# Designing a nanobody against a SnoaL-like enzyme

The target is a predicted SnoaL-like aldol condensation-catalyzing enzyme from Glycomyces.

Target sequence: MTTDKKQIIRTALAELFGSGGTDALEPYLKDDFTDRGPGIVASGKDEWLEAVRRIPAADMKIEIRLLLEDGDHVTMLSRRWLPWAGHWIAAADVWRFEGDRIAEHVEVFQPIPEDAAAPVPHSLMP

Starting nanobody, numbered sequentially along the chain: QVQLQESGGGLVQSGGSLRLSCAASRNTGEIAFMGWYRQAPGNQRELVASILSNGGTNYVDSVKGRFTISRDIAENTVYLQMNSLNPEDTAVYYCKGARWNRDTLTAYWGKGTQVTVSS

In silico complex, binder last:
């Protein structure tokens, strides 16, 4: 059977943004899982699980613009509402799998300008 | 728009039972997460129970052994069976669902249903 890596991520996200829980994701994290990003920096699964508990993820919103799998990597482009900051962010996330387990996660993000309904100037063609 | 409709609330004596239902429109697709929350007057809304698409469930400690969350996938409906009710369970109960619409995860709240437990 082939591991459906995107489905693992989607189920984990649904729990995280639903209740803040991590039960769906935890069995898929390697013990030496690493996370690097502006919100969480963790070396090891237990450190990450403790760190994520401090994030009020159930109060956040998420809109996924892209979720792609290529080989051992899953890449997500999303926007997220941060209630404590009062604005949206644009975020990119990459998970790297080793077999059926997640070895690494990297995240970058930036605030979204208030007039996000208009195309950005780099949309290019007249 | 996706709407969640709670039903099954009402007045019940202490020690009694109620079954709450939370239905989504049949044309809204599958719910990936469903949770029941409650809010008593003067308190913040709290998670009571949740269920995932993989069947995993979670409960707040004060309801363990008394409440059971379950789902009917075909009807896009989630149930909360509440047994051995006591006055501390009195609250407005809200359903929260999260579902995939293609690649977008969207969360929805119901309007709430009152549960009142008399002593």
């Amino acid at each position: 059977m082939t591991t459906d890596k995107k489905q693992i991520i989607r189920t984990a996200l649904a729990e995280l943004f639903g209740s803040g829980g991590t039960d769906a994701l935890e069995p898929y994290l390697k013990d030496d899982f690493t996370d690097r990003g502006p919100g969480i920096v963790a070396s090891g699964k237990d450190e990450w699980l403790e760190a994520v508990r401090r994030i009020p993820a159930a109060d956040m919103k998420i809109e996924i613009r892209l979720l792609l799998e290529d080989g051992d990597h899953v890449t997500m482009l999303s926007r997220r509402w941060l209630p404590w900051a009062g604005h949206w962010i644009a975020a990119a996330d990459v998970w790297r799998f080793e077999g059926d387990r997640i070895a690494e996660h990297v995240e970058v993000f930036q605030p979204i300008p208030e007039d996000a309904a208009a195309p950005v100037p780099h949309s290019l063609m007249p | 728009q996706v709407q969640l409709q709670e039903s099954g609330g009402g007045l019940v004596q202490s020690g009694g039972s109620l079954r709450l239902s939370c239905a989504a429109s049949r044309n809204t697709g599958e719910i990936a997460f469903m949770g029941w929350y409650r809010q008593a007057p003067g308190n913040q809304r709290e998670l009571v129970a949740s269920i995932l698409s993989n069947g995993g469930t979670n409960y707040v400690d004060s309801v363990k052994g008394r409440f059971t969350i379950s789902r009917d996938i075909a009807e896009n409906t989630v149930y909360l069976q509440m047994n051995s009710l006591n006055p501390e369970d009195t609250a407005v109960y809200y359903c929260k669902g999260a579902r995939w619409n293609r690649d977008t995860l969207t969360a929805y709240w119901g309007k709430g249903t009152q549960v009142t437990v008399s002593s």

All structures and binding effects here are computed predictions, not experimental measurements.

## The three binding loops

Problem: What does Lys96His, in the binder's CDR3, do to the starting design?

Solution: It is predicted to be harmful. Lys96 hydrogen-bonds to the backbone of target Gly18 and Ala58, whereas the mutant cannot be placed reliably on the target. Histidine, shorter and mostly uncharged, probably cannot bridge those groups. The starting design remains the baseline.

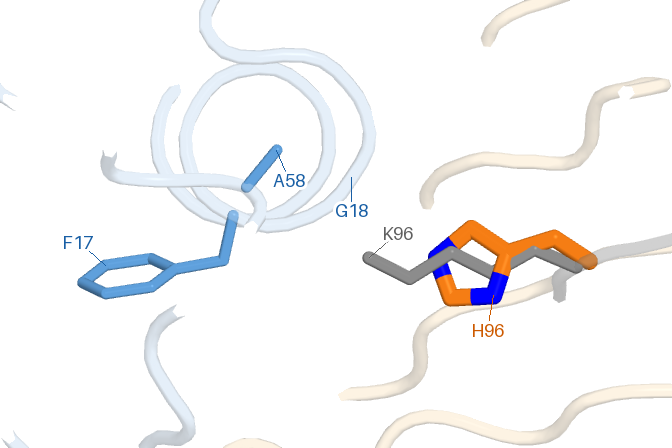
Lys96His overlaid on the baseline pose, with the old side chain gray, the new one orange, and target Phe17, Gly18 and Ala58 blue. Dashes in these pictures mark polar contacts in a single prediction; the text follows the consensus of the predictions, so the two can differ.

Problem: How does Gly29Phe, in CDR1, fare?

Solution: Computed binding goes down, and glycine stays. Gly29 has no lasting target contact and the mutant's position is uncertain, so contacts do not explain the loss. The loop may need glycine's flexibility or small size.

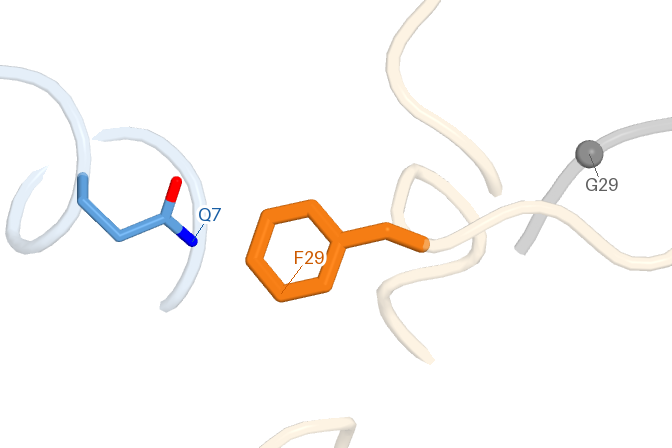
Gly29Phe overlaid on the baseline pose, with target Gln7.

Problem: What follows from Ser53Arg in CDR2?

Solution: The mutation is predicted to be neutral. Ser53 only grazes target Thr11, and arginine finds no steady partner, so little is lost or gained. The baseline is unchanged.

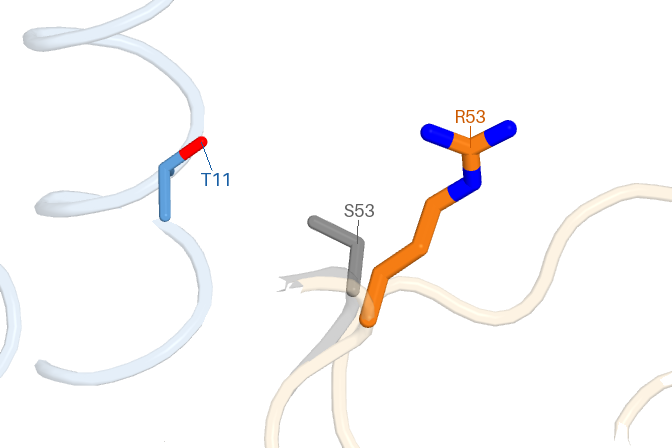
Ser53Arg with target Thr11.

Problem: What is the effect of Phe33Ile + Leu105Asn, in CDR1 and CDR3?

Solution: This mutant is expected to be a weaker binder and is dropped. In the baseline, Phe33 rests on target Gly18 and Ser19, and Leu105 on target Ala14, Phe17 and Ile62. The mutant has no dependable binding mode. Losing a flat ring or putting an amide against a nonpolar patch could each be responsible.

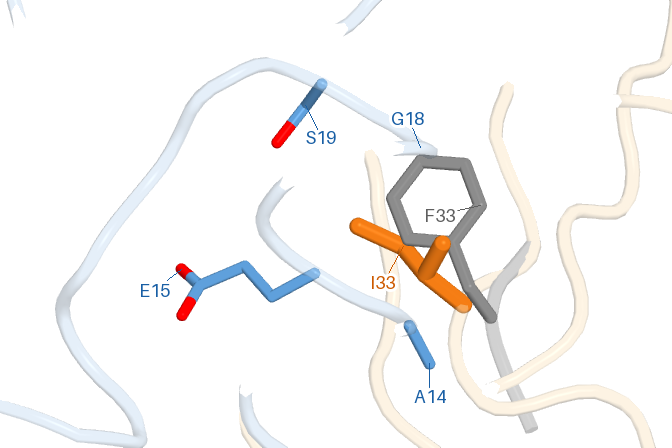
Phe33Ile overlaid on the baseline pose, with target Ala14, Glu15, Gly18 and Ser19.

Problem: How does Ser53Arg + Asp103Asn, spanning CDR2 and CDR3, compare with the baseline?

Solution: The pair is predicted to diminish binding and is not kept. Ser53 lies at the edge of target Thr11, while Asp103 forms a salt bridge with target Arg10; the mutant's contacts are uncertain. Because Ser53Arg alone is neutral, the likely cause is Asp103Asn, which preserves shape but removes the negative charge.

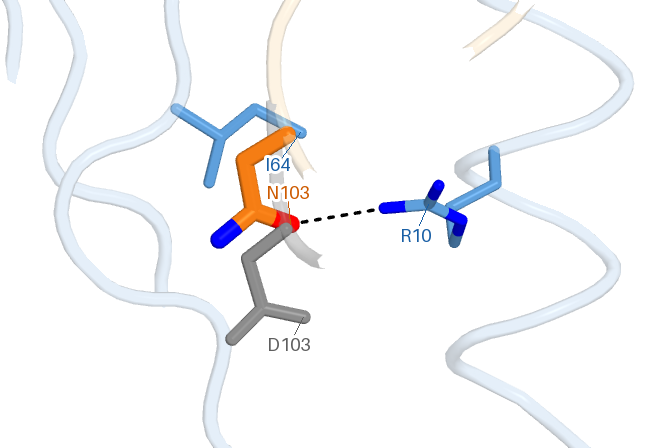
Asp103Asn with target Arg10 and Ile64.

Problem: What happens with Phe33Leu + Leu52Arg, in CDR1 and CDR2?

Solution: The combination is predicted to be deleterious, so the baseline stands. Phe33 covers target Gly18 and Ser19, and Leu52 leans on target Glu15. Arginine might seem a natural partner for that glutamate, yet no convincing complex emerges. Either mutation may spoil the close fit against the target's helix.

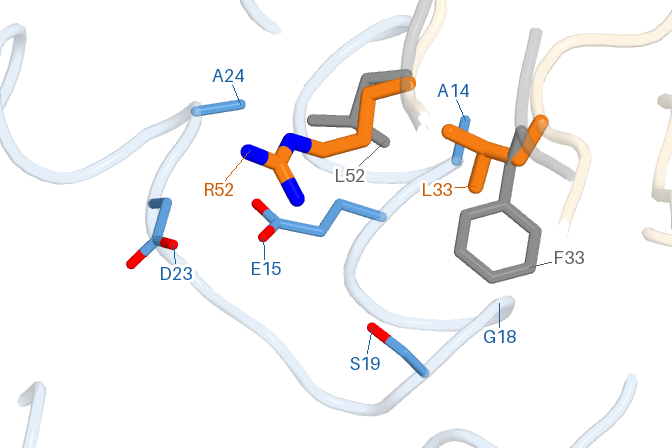
Phe33Leu + Leu52Arg overlaid on the baseline pose, with target Glu15, Gly18, Ser19 and Asp23 among the residues drawn.

## The base of CDR3

Problem: What does Lys96Ser do at the start of CDR3?

Solution: Computed binding goes down sharply, and lysine is retained. The mutant finds no reliable orientation. Serine can donate a hydrogen bond, but is probably far too short to reach the backbone of target Gly18 and Ala58 as lysine does. Together with the histidine result, this suggests a need for length and positive charge.

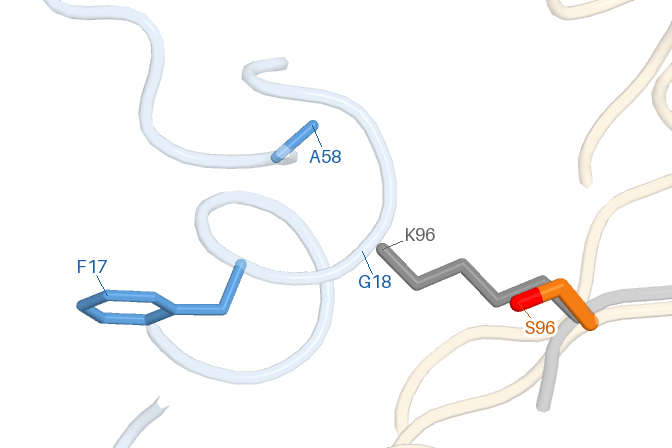
Lys96Ser overlaid on the baseline pose, with target Phe17, Gly18 and Ala58.

Problem: How does Ala107Leu, at the other end of CDR3, fare?

Solution: It is predicted to be helpful and becomes the baseline. Ala107 makes no steady contact, whereas leucine just reaches target Phe17 and Ile62, plausibly covering more nonpolar surface.

The loop's other contacts shift too. Binder Trp100 and Asp103 both settle against target Leu67, and Asp103 switches its salt bridge from target Arg10 to Lys6. Binder Thr104 leaves target Glu63, and Leu105 leaves target Ile62. The benefit may owe something to this rearrangement.

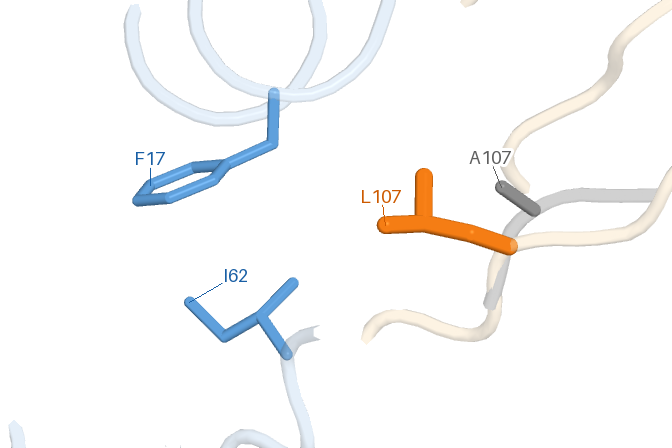
Ala107Leu with target Phe17 and Ile62.

## The edge of CDR2, the CDR1 ring and their CDR3 neighbours

Problem: What comes of Asn58Arg + Thr104Asn, in CDR2 and CDR3?

Solution: The mutant is expected to be a stronger binder, and both mutations carry forward. Asn58 by now only brushes target Asp23; Arg58 lightly touches target Ser19, Gly21 and Asp23, bringing positive charge near an acid. Binder residue 104 skims target Ile64 before and after. Elsewhere, Asp103 regains its salt bridge with target Arg10, while Leu105 loses contact with target Ile64. Charge pairing is a plausible explanation, but neither mutation is tested alone.

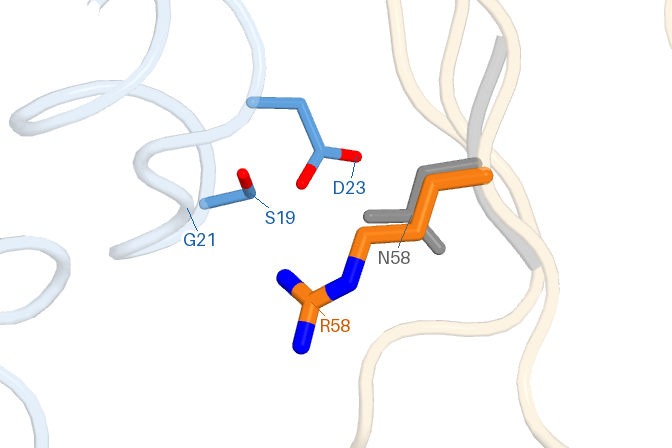
Asn58Arg with target Ser19, Gly21 and Asp23.

Problem: What is the effect of Phe33Tyr + Asp103Trp, in CDR1 and CDR3?

Solution: The pair is predicted to be very harmful and is discarded. In the baseline, Phe33 lies on target Ala14, Gly18 and Ser19, while Asp103 pairs with target Lys6 and Arg10 and touches Leu67. The mutant yields no trustworthy complex. Bulky, uncharged tryptophan cannot replace those salt bridges, though tyrosine's hydroxyl may also contribute to the loss.

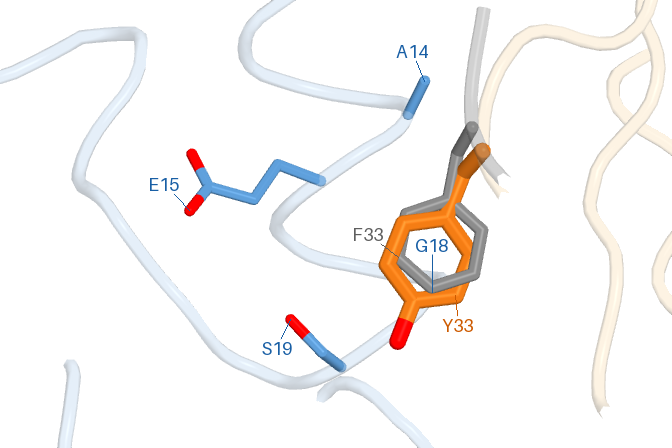
Phe33Tyr with target Ala14, Glu15, Gly18 and Ser19.

Problem: How does Phe33Tyr + Asn104Ser, in the same two loops, compare with the baseline?

Solution: Computed binding goes down, so neither mutation is kept. Tyr33 meets the same target Ala14, Gly18 and Ser19, and Ser104 still skims target Ile64. The differences lie elsewhere: Leu105 gains target Ile62, but Trp100 and Asp103 lose target Leu67, and Asp103 loses its bridge to target Lys6. Those losses may explain the decline, though they cannot be assigned to one mutation. The larger drop in the previous mutant suggests that Asp103Trp does damage of its own.

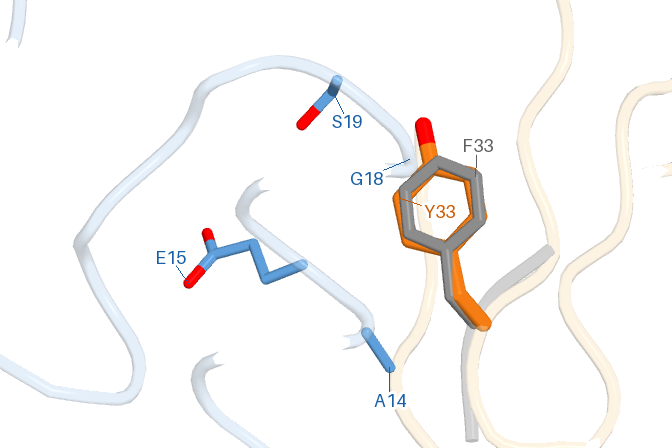
Phe33Tyr beside target Ala14, Glu15, Gly18 and Ser19.

Problem: What happens with Ala32Gly + Lys96Arg, in CDR1 and CDR3?

Solution: The pair is predicted to boost binding and forms the new baseline. Binder residue 32 stays in marginal contact with target Ala14. Arg96 keeps the hydrogen bonds that Lys96 now makes to the backbone of target Phe17, Gly18 and Ala58, though it no longer presses against Gly18. Binder Leu52 gains contact with target Ala24, and binder Ala98 with target Ala14.

Unlike histidine or serine, arginine preserves length and charge, and it offers several donors to backbone carbonyls. Glycine might also allow a closer approach, so the credit cannot be divided.

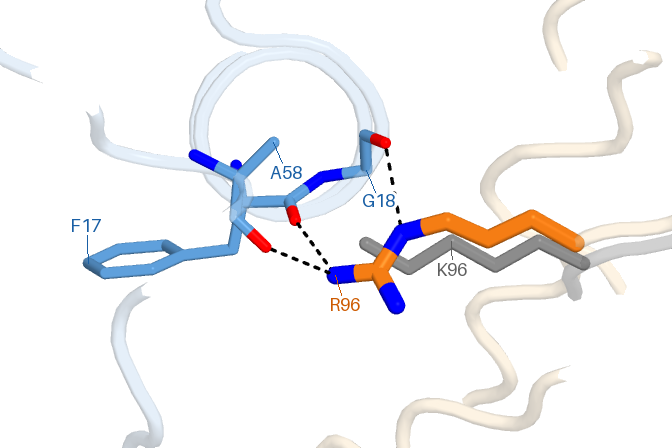
Lys96Arg with target Phe17, Gly18 and Ala58.

## Along the target's first helix

Problem: What does Ser53Met + Leu105Asn, in CDR2 and CDR3, do?

Solution: This mutant is expected to be a much weaker binder and is set aside. Ser53 lightly touches target Gln7 and Thr11, and Leu105 sits against target Ala14; the replacements cannot be placed with confidence. Both mutants containing Leu105Asn lose ground, which suggests that position 105 needs a nonpolar side chain, although neither isolates it.

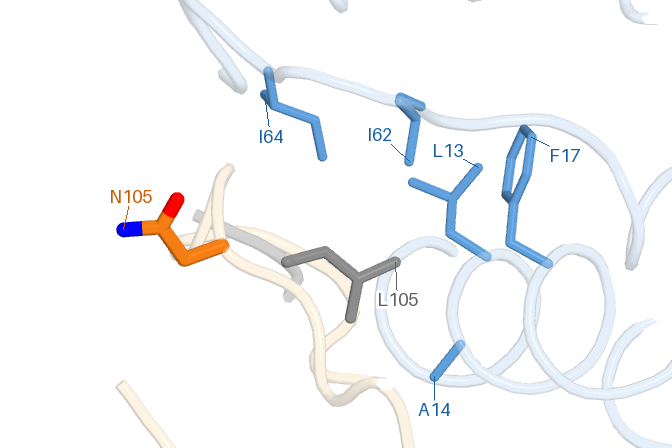
Leu105Asn overlaid on the baseline pose, with target Leu13, Ala14, Phe17, Ile62 and Ile64.

Problem: How does Ala98Asp, within CDR3, fare?

Solution: It is predicted to be strongly deleterious, and alanine stays. Binder Ala98 nestles against target Ala14, while the mutant has no well-defined bound position. Aspartate probably crowds this small nonpolar contact and buries a charge without a partner.

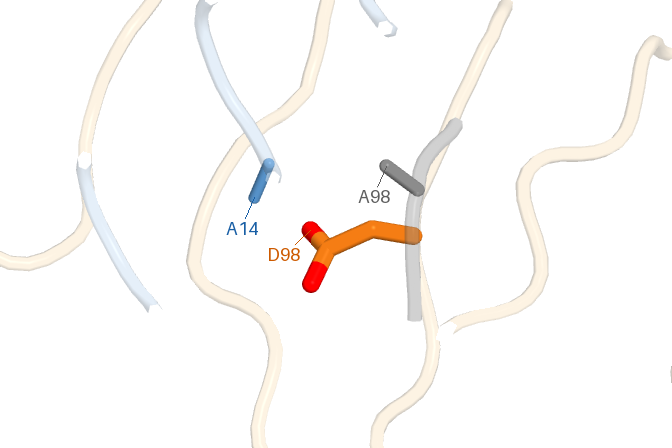
Ala98Asp with target Ala14.

Problem: What follows from Trp100Lys + Asp103Arg, both in CDR3?

Solution: Computed binding goes down steeply, leaving the baseline in place. Trp100 lies across target Arg10, Leu13 and Ile64 and hydrogen-bonds to the Arg10 backbone. Asp103 bridges target Lys6 and Arg10 and touches Leu67. No credible complex appears for the mutant. It gives up a broad ring and an acid for two positive charges, which this basic patch probably repels.

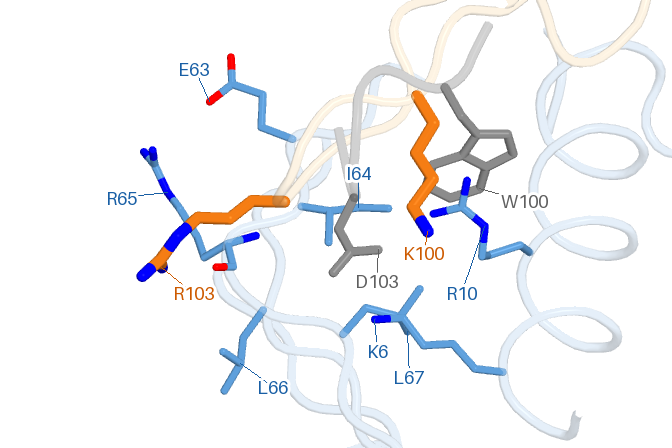
Trp100Lys + Asp103Arg overlaid on the baseline pose, with target Lys6, Arg10 and Glu63 through Leu67.

Problem: What is the effect of Ser53Asp + Arg99Phe, in CDR2 and CDR3?

Solution: The pair is predicted to be beneficial and is kept. Where Ser53 only grazes target Gln7 and Thr11, Asp53 hydrogen-bonds to both and rests against Thr11. Binder residue 99 has no steady contact in either form. Leu52 gains target Thr11 and Leu105 gains target Leu13, while binder Glu30 loses a salt bridge with target Arg10.

A short hydrogen-bond acceptor seems to suit this polar spot better than the long arginine or methionine tried earlier, though an indirect contribution from Phe99 remains possible.

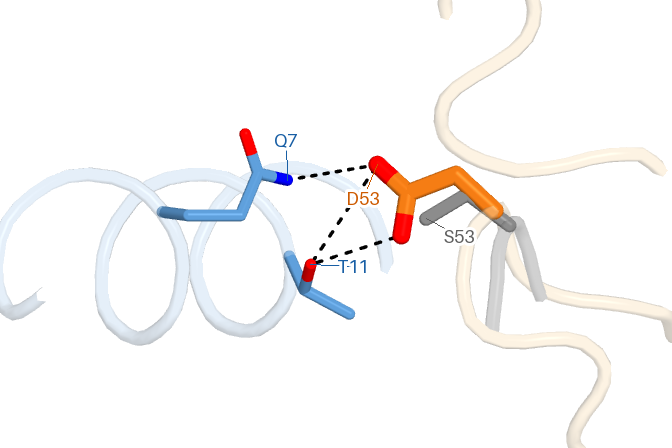
Ser53Asp with target Gln7 and Thr11.

## The whole interface

This last mutant is the best design overall and is expected to be a much stronger binder than the start, with a confidently modelled interface. It carries Ala32Gly + Ser53Asp + Asn58Arg + Lys96Arg + Arg99Phe + Thr104Asn + Ala107Leu.

Final sequence: QVQLQESGGGLVQSGGSLRLSCAASRNTGEIGFMGWYRQAPGNQRELVASILDNGGTRYVDSVKGRFTISRDIAENTVYLQMNSLNPEDTAVYYCRGAFWNRDNLTLYWGKGTQVTVSS

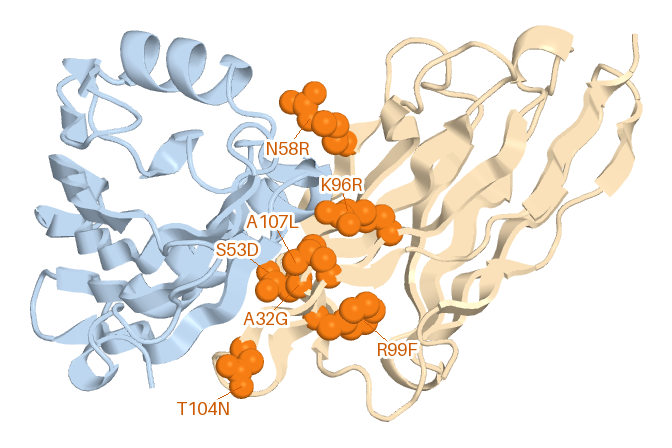
The final complex, with the target pale blue, the binder pale orange and the side chains that differ from the start as orange spheres.

## What this target wants from a binder

The predictions favor a nonpolar core against the target's first helix and the neighbouring strand. Binder Trp100 spreads a large ring over target Arg10, Leu13 and Ile64, and binder Phe33 covers target Ala14, Glu15, Gly18 and Ser19. A small alanine at binder position 98 fits against target Ala14. Leucine at 105 meets target Leu13 and Ala14, and leucine at 107, the only gain isolated by a single mutation, meets target Phe17. Binder Leu52 adds contact with target Thr11 and Glu15.

Around this core, they favor matched polar groups: a long, positive donor at binder position 96 for the backbone of target Phe17, Gly18 and Ala58, and an acid at 103 for target Lys6 and Arg10. Binder Asp53 beside target Gln7 and Thr11 also looks favorable, as does Arg58, which ends in a salt bridge with target Asp23, though each arrives with a second mutation. The binder's framework residues Tyr37 and Leu47 contact target Gly18 and Ser19 respectively, but are never varied.

The predictions argue against shortening binder residue 96, placing an acid at 98, putting a bulky ring at 29 or removing the negative charge at 103. With less certainty, since the evidence comes from paired mutations, they also discourage replacing Phe33, Leu52 or Trp100, or making position 105 polar.